Q: The target is a cupin domain-containing protein from Pelobacter seleniigenes: MNTNRLRDNQIVQVSPVKTRRIVHTDNLMMAIWDFSDGPWETPEPYHSHPQDQIVYLADGEVEFFIEEESCLLSAGDTVAVPGGLPHTVRLLTEKVRLVDTWTPLRQEFLES

The starting design is a 64-residue minibinder: MSRKELKSLAKTYERKMWSLIKKIQANAKYKGSDPAGRAATKERLWAQLNAAGDEYEKILKELI

Where do they meet?

A: The binder's two helices cover the target's loop around Thr42, Pro43, Pro45 and Tyr46, and a patch including Phe65, Glu67, Glu68 and Pro86. Its C-terminal end reaches the target's Gln13, Ser15 and Pro16. All structures and outcomes here are computed predictions, untested by experiment. Each step is compared with the template, the best design so far.

Q: What do Y56R and I64N do?

A: Predicted binding is about unchanged. The binder's Tyr56 rests on the target's Pro45, which arginine only grazes, and Asn64 loses the terminal isoleucine's hold on Gln13 and Ser15. A new salt bridge from binder Arg15 to target Glu41 may compensate. The template stays.

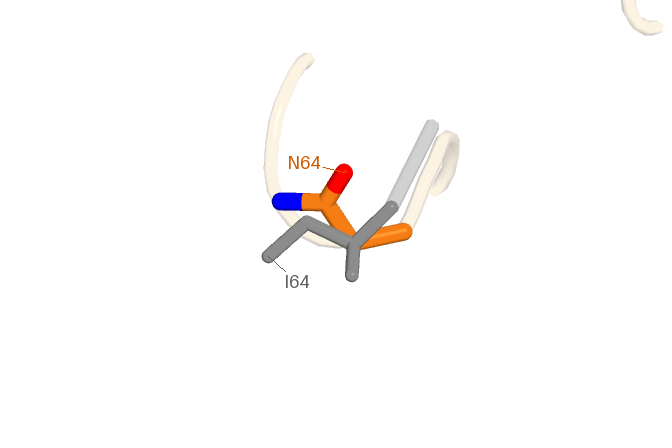
I64N, with the old binder overlaid on the new pose and no target residue near enough to draw; close-ups show old side chains gray, new ones orange and target residues blue. Throughout, dashed lines are the polar contacts of just the one model drawn; the text follows the consensus of the predictions, so the two can differ.

Q: And E14L with I21P?

A: They are predicted to diminish binding sharply, leaving no reliable pose. In helix 1, Glu14 hardly reaches the target, but Ile21 sits against its Pro43 and Tyr46. Proline disrupts helices, making it the likelier cause.

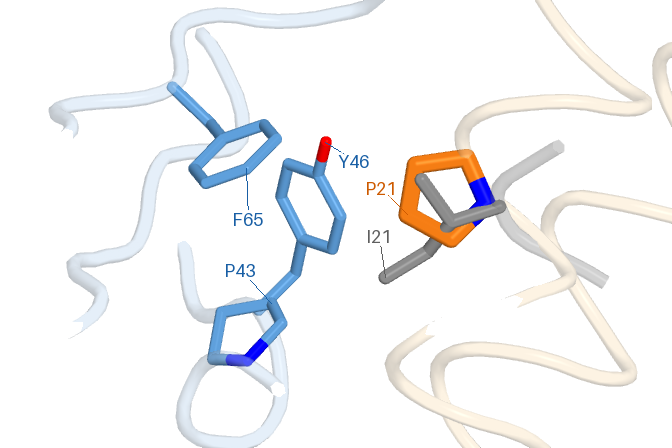
I21P overlaid on the earlier pose, by target Pro43, Tyr46 and Phe65.

Q: What about Y56K with I64M?

A: This pair is predicted to diminish binding. Neither new side chain keeps a steady contact, and the binder's Glu57 and Leu60 also let go of the target's Pro45, Ser15 and Pro16.

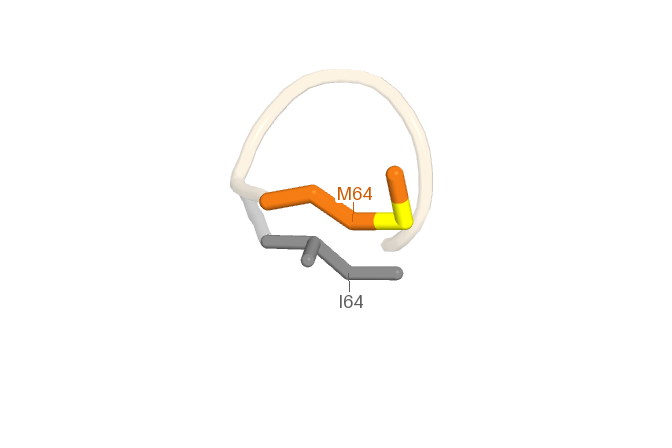
I64M, with the old binder overlaid on the new pose and no target residue near enough to draw.

Q: How does L49F fare?

A: Predicted binding falls steeply, and no pose is trustworthy. Leu49, in helix 2, lies against the target's Tyr46, where a rigid ring may be too bulky.

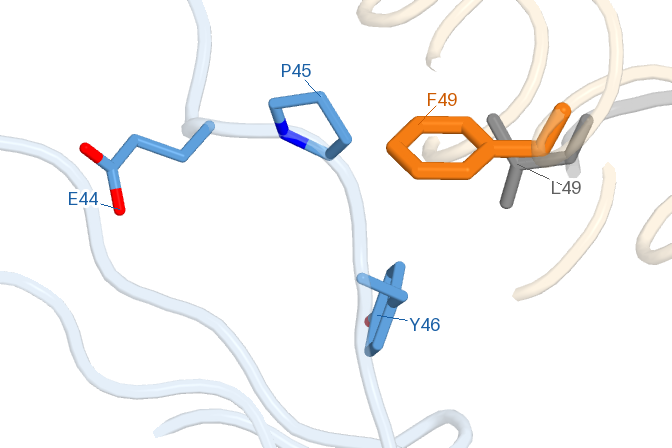
L49F near target Glu44, Pro45 and Tyr46.

Q: And I64M alone?

A: It leaves predicted binding about level, so the template stays. The binder's end loses its contacts with the target's Gln13, Ser15 and Pro16, while binder Ile21 gains Phe65 and Gln25 hydrogen-bonds to Ser70. This implicates Y56K in the earlier decline, at least alongside Met64.

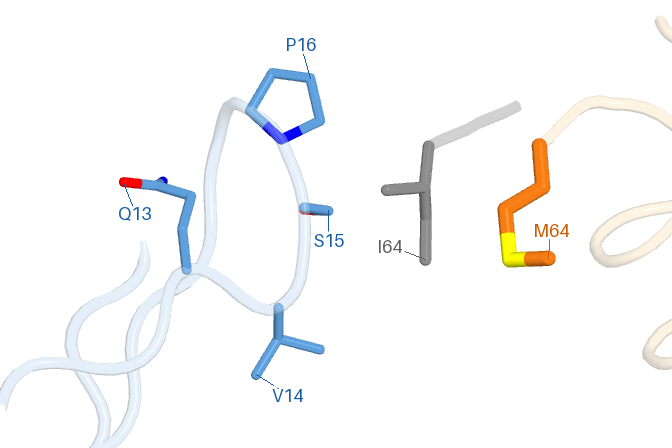
I64M near target Gln13, Val14, Ser15 and Pro16.

Q: What comes of E57D with L60F?

A: The mutations are predicted to diminish binding. In helix 2, the shorter Asp57 only brushes the target's Pro45, and Phe60 fails to keep leucine's contacts with Ser15 and Pro16. Either loss could matter.

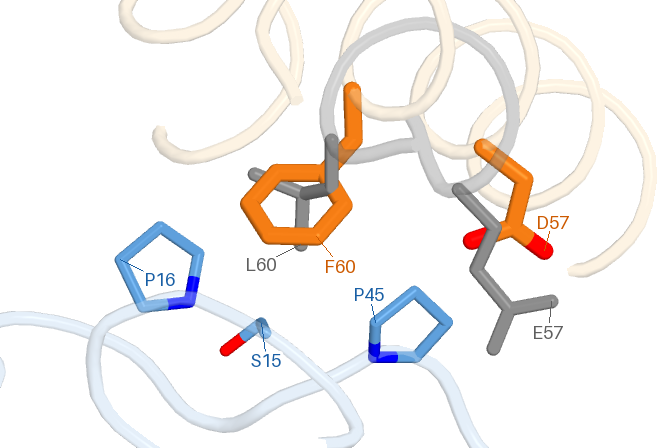
L60F and E57D near target Ser15, Pro16 and Pro45.

Q: What about W18M with W46F?

A: Together they are predicted to boost binding, and they enter the template. Met18 keeps the target's Thr42 but gives up Pro43 and Phe65. The binder's Phe46 meets the target's Tyr46, Glu67 and Pro86, as tryptophan does. Smaller side chains may let the helices settle, since binder Lys42 adds a salt bridge to Glu67 and Met17 reaches Thr42.

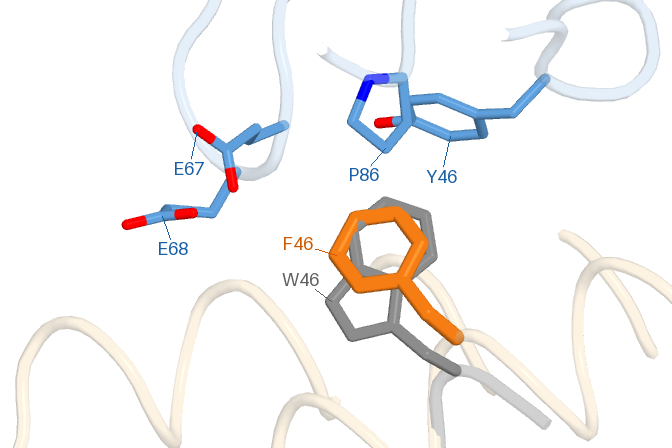
W46F among target Tyr46, Glu67, Glu68 and Pro86.

Q: And Q25F with L60M?

A: A further boost to binding is predicted, and both are carried forward. Gln25, in helix 1, only skims the target's Phe65 and Glu68, whereas phenylalanine covers both, plus Glu69 and Ser70. Met60 keeps Pro16 but loses Ser15. The ring's broad nonpolar face is a plausible source of the gain, though it isn't tested alone.

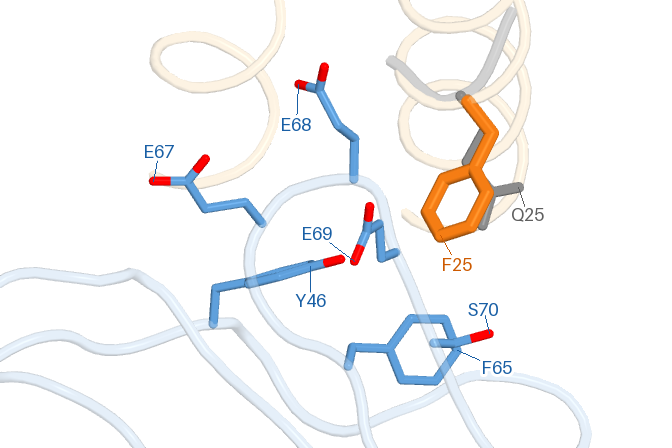
Q25F by target Phe65, Glu68, Glu69 and Ser70.

Q: What does M17W do?

A: It is predicted to diminish binding greatly. The binder's Met17 touches the target's Thr42, while tryptophan spreads from Pro43 to Tyr46 and hydrogen-bonds to the Pro43 backbone. Binder Phe25 loses Ser70, but the contacts don't explain so large a drop.

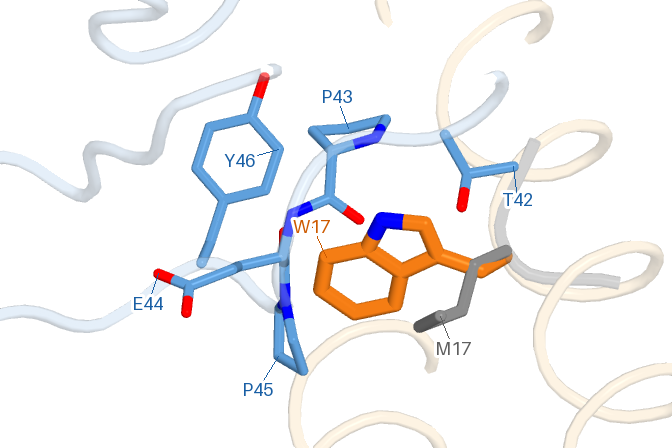
M17W along the target loop from Thr42 to Tyr46.

Q: And I64A?

A: A large drop in binding is predicted. Alanine keeps the target's Ser15 but loses Gln13, while the binder's Met60 and Leu63 gain Ser15 and Pro16. Since the starting design tolerates losing this position's contacts, the terminal packing may matter more in the current template.

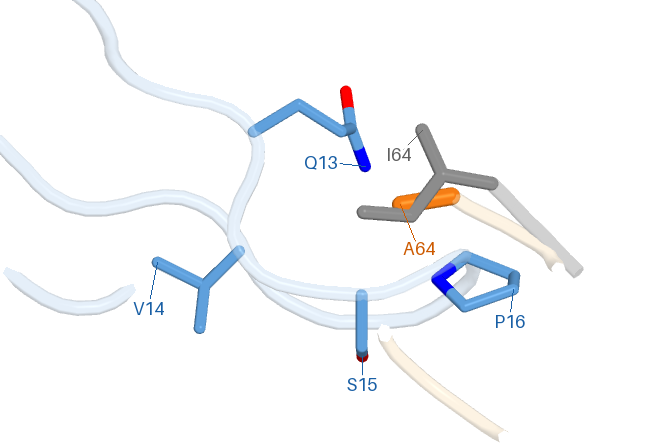
I64A near target Gln13, Ser15 and Pro16.

Q: What about M17R with M18W?

A: Predicted binding holds about steady, so neither is kept. Arg17 trades the target's Thr42 for Pro45 and hydrogen bonds to the backbone of Pro43 and Glu44. Trp18 regains Pro43 and Phe65. Again, extra contacts bring no advantage.

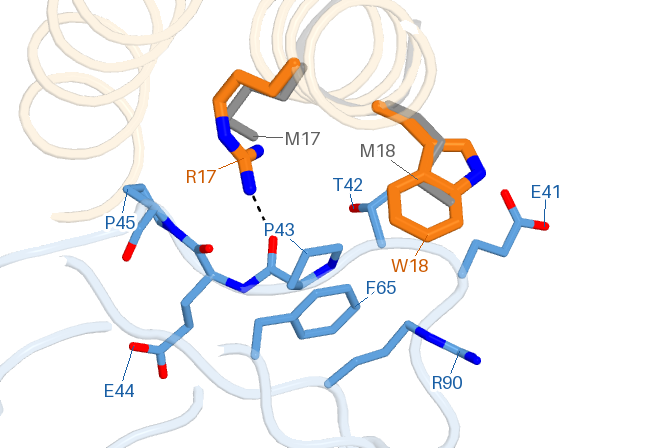
M18W and M17R near target Thr42, Pro43, Glu44, Pro45 and Phe65.

Q: How do F25M and L49F fare together?

A: They are predicted to diminish binding severely. Met25 keeps the target's Phe65 and Glu68 but loses Glu69 and Ser70. Phe49 extends from the target's Tyr46 across Pro43, Glu44 and Pro45, and binder Tyr56 comes off Pro45. Given its failure alone, crowding by Phe49 is a reasonable suspect.

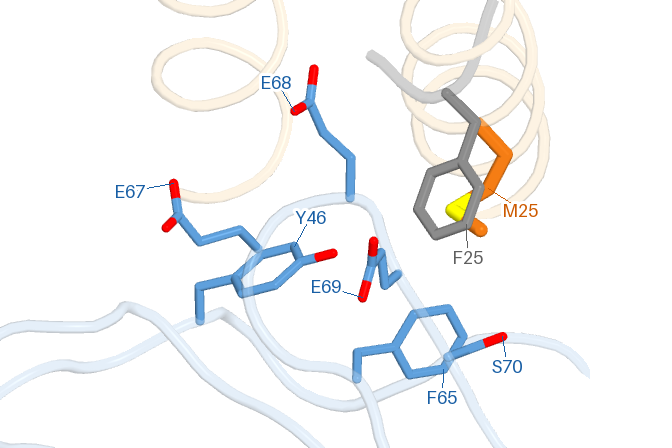
F25M by target Phe65, Glu68, Glu69 and Ser70.

Q: And R38Y?

A: This mutation is predicted to boost binding and joins the template. Arg38, in helix 2, has no lasting target contact, whereas tyrosine hydrogen-bonds to the target's Glu68. Its stiffer side chain may hold a donor in place, apparently outweighing the lost packing of binder Phe25 on Ser70 and Lys42 on Glu68.

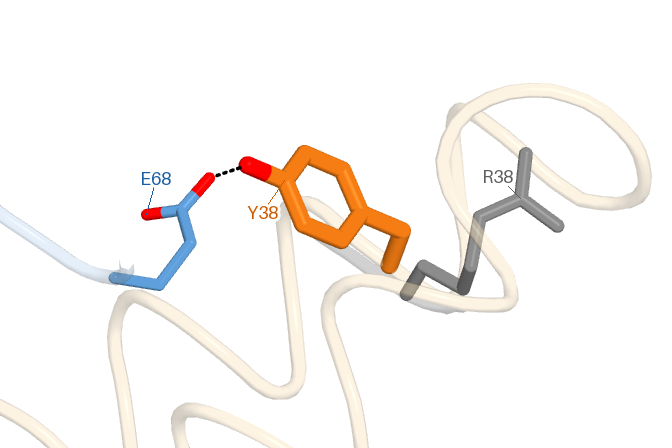
R38Y beside target Glu68.

Q: What follows from K42R with G53V?

A: Predicted binding drops drastically, with no dependable pose. The binder's Lys42 forms salt bridges with the target's Glu67 and Glu68, and Gly53 lies just off Pro45. Arginine preserves the charge, so crowding by valine seems likelier, though the two aren't separated.

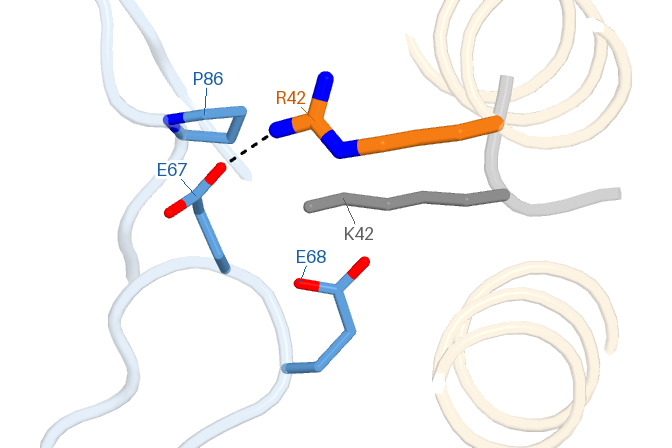
K42R near target Glu67, Glu68 and Pro86.

Q: What about E14Q with I21R?

A: These are predicted to diminish binding. Gln14 touches the target's Thr42, as glutamate does. Arg21 keeps Pro43 but exchanges Tyr46 for Phe65, and the binder's Met17 and Met18 leave Thr42. A long, charged side chain probably suits this nonpolar patch poorly.

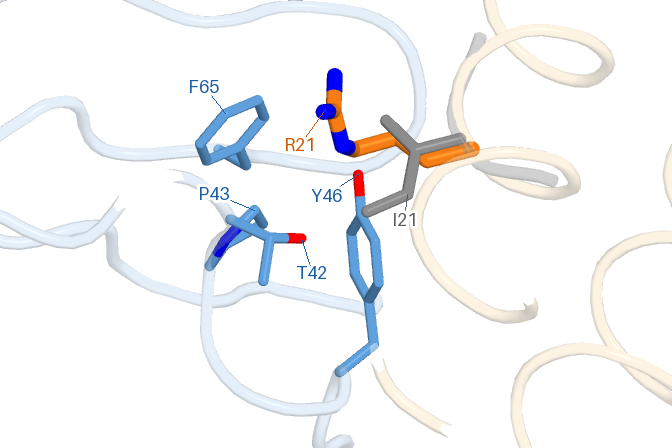
I21R near target Thr42, Pro43, Tyr46 and Phe65.

Q: And G53A with L63M?

A: The prediction is for greatly diminished binding. Ala53 now presses on the target's Pro45, and binder Met17 loses that residue. Met63, like leucine, scarcely reaches Pro16. As with valine, this suggests little room for a side chain at 53.

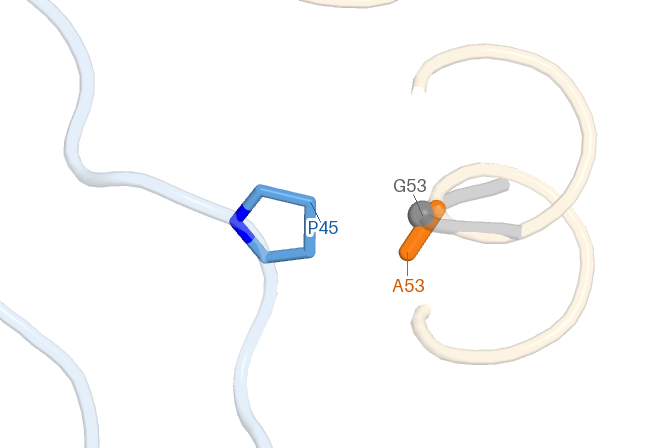
G53A beside target Pro45.

Q: What does I64S do?

A: It is predicted to diminish binding. Serine touches the target's Ser15 and Pro16 but, like alanine, misses Gln13, perhaps because it is too short.

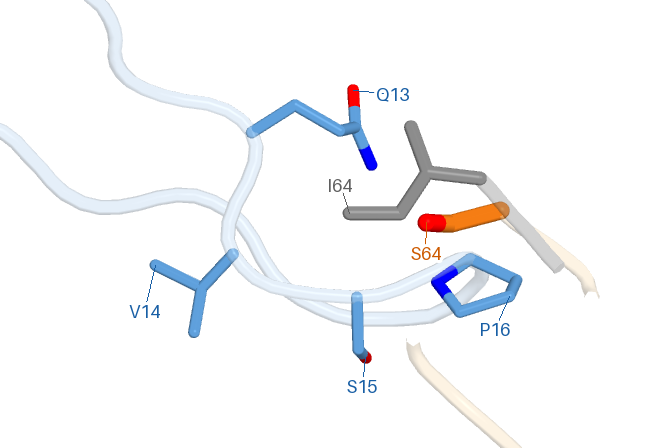
I64S near target Gln13, Ser15 and Pro16.

Q: Which design is best overall?

A: The template carrying W18M, Q25F, R38Y, W46F and L60M, which has a confidently modelled interface and is predicted to bind far better than the start.

Its sequence is: MSRKELKSLAKTYERKMMSLIKKIFANAKYKGSDPAGYAATKERLFAQLNAAGDEYEKIMKELI

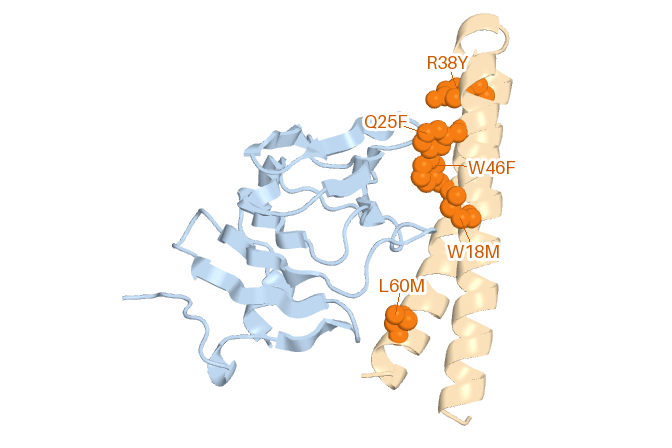
The final complex, with the target pale blue, the binder pale orange and side chains that differ from the start as orange spheres.

Q: What does this target want from a binder?

A: Against the target's Thr42 to Tyr46 loop, the predictions favor moderate-sized nonpolar side chains: binder Met17, Met18, Ile21 and Leu49. Gly53 leaves room for the target's Pro45, which binder Tyr56 and Glu57 also touch.

Around the target's Phe65, Glu67 and Glu68, they favor aromatic rings at binder positions 25 and 46, with Lys42 for salt bridges and Tyr38 for a hydrogen bond. At the binder's end, Met60 covers the target's Pro16, and Ile64 is preferred over smaller residues for reaching Gln13 and Ser15.

They disfavor tryptophan at binder position 17 and phenylalanine at 49, although both can add contacts. On evidence from paired mutations only, they also argue against proline or arginine at 21, lysine at 56, and replacing the glycine at 53.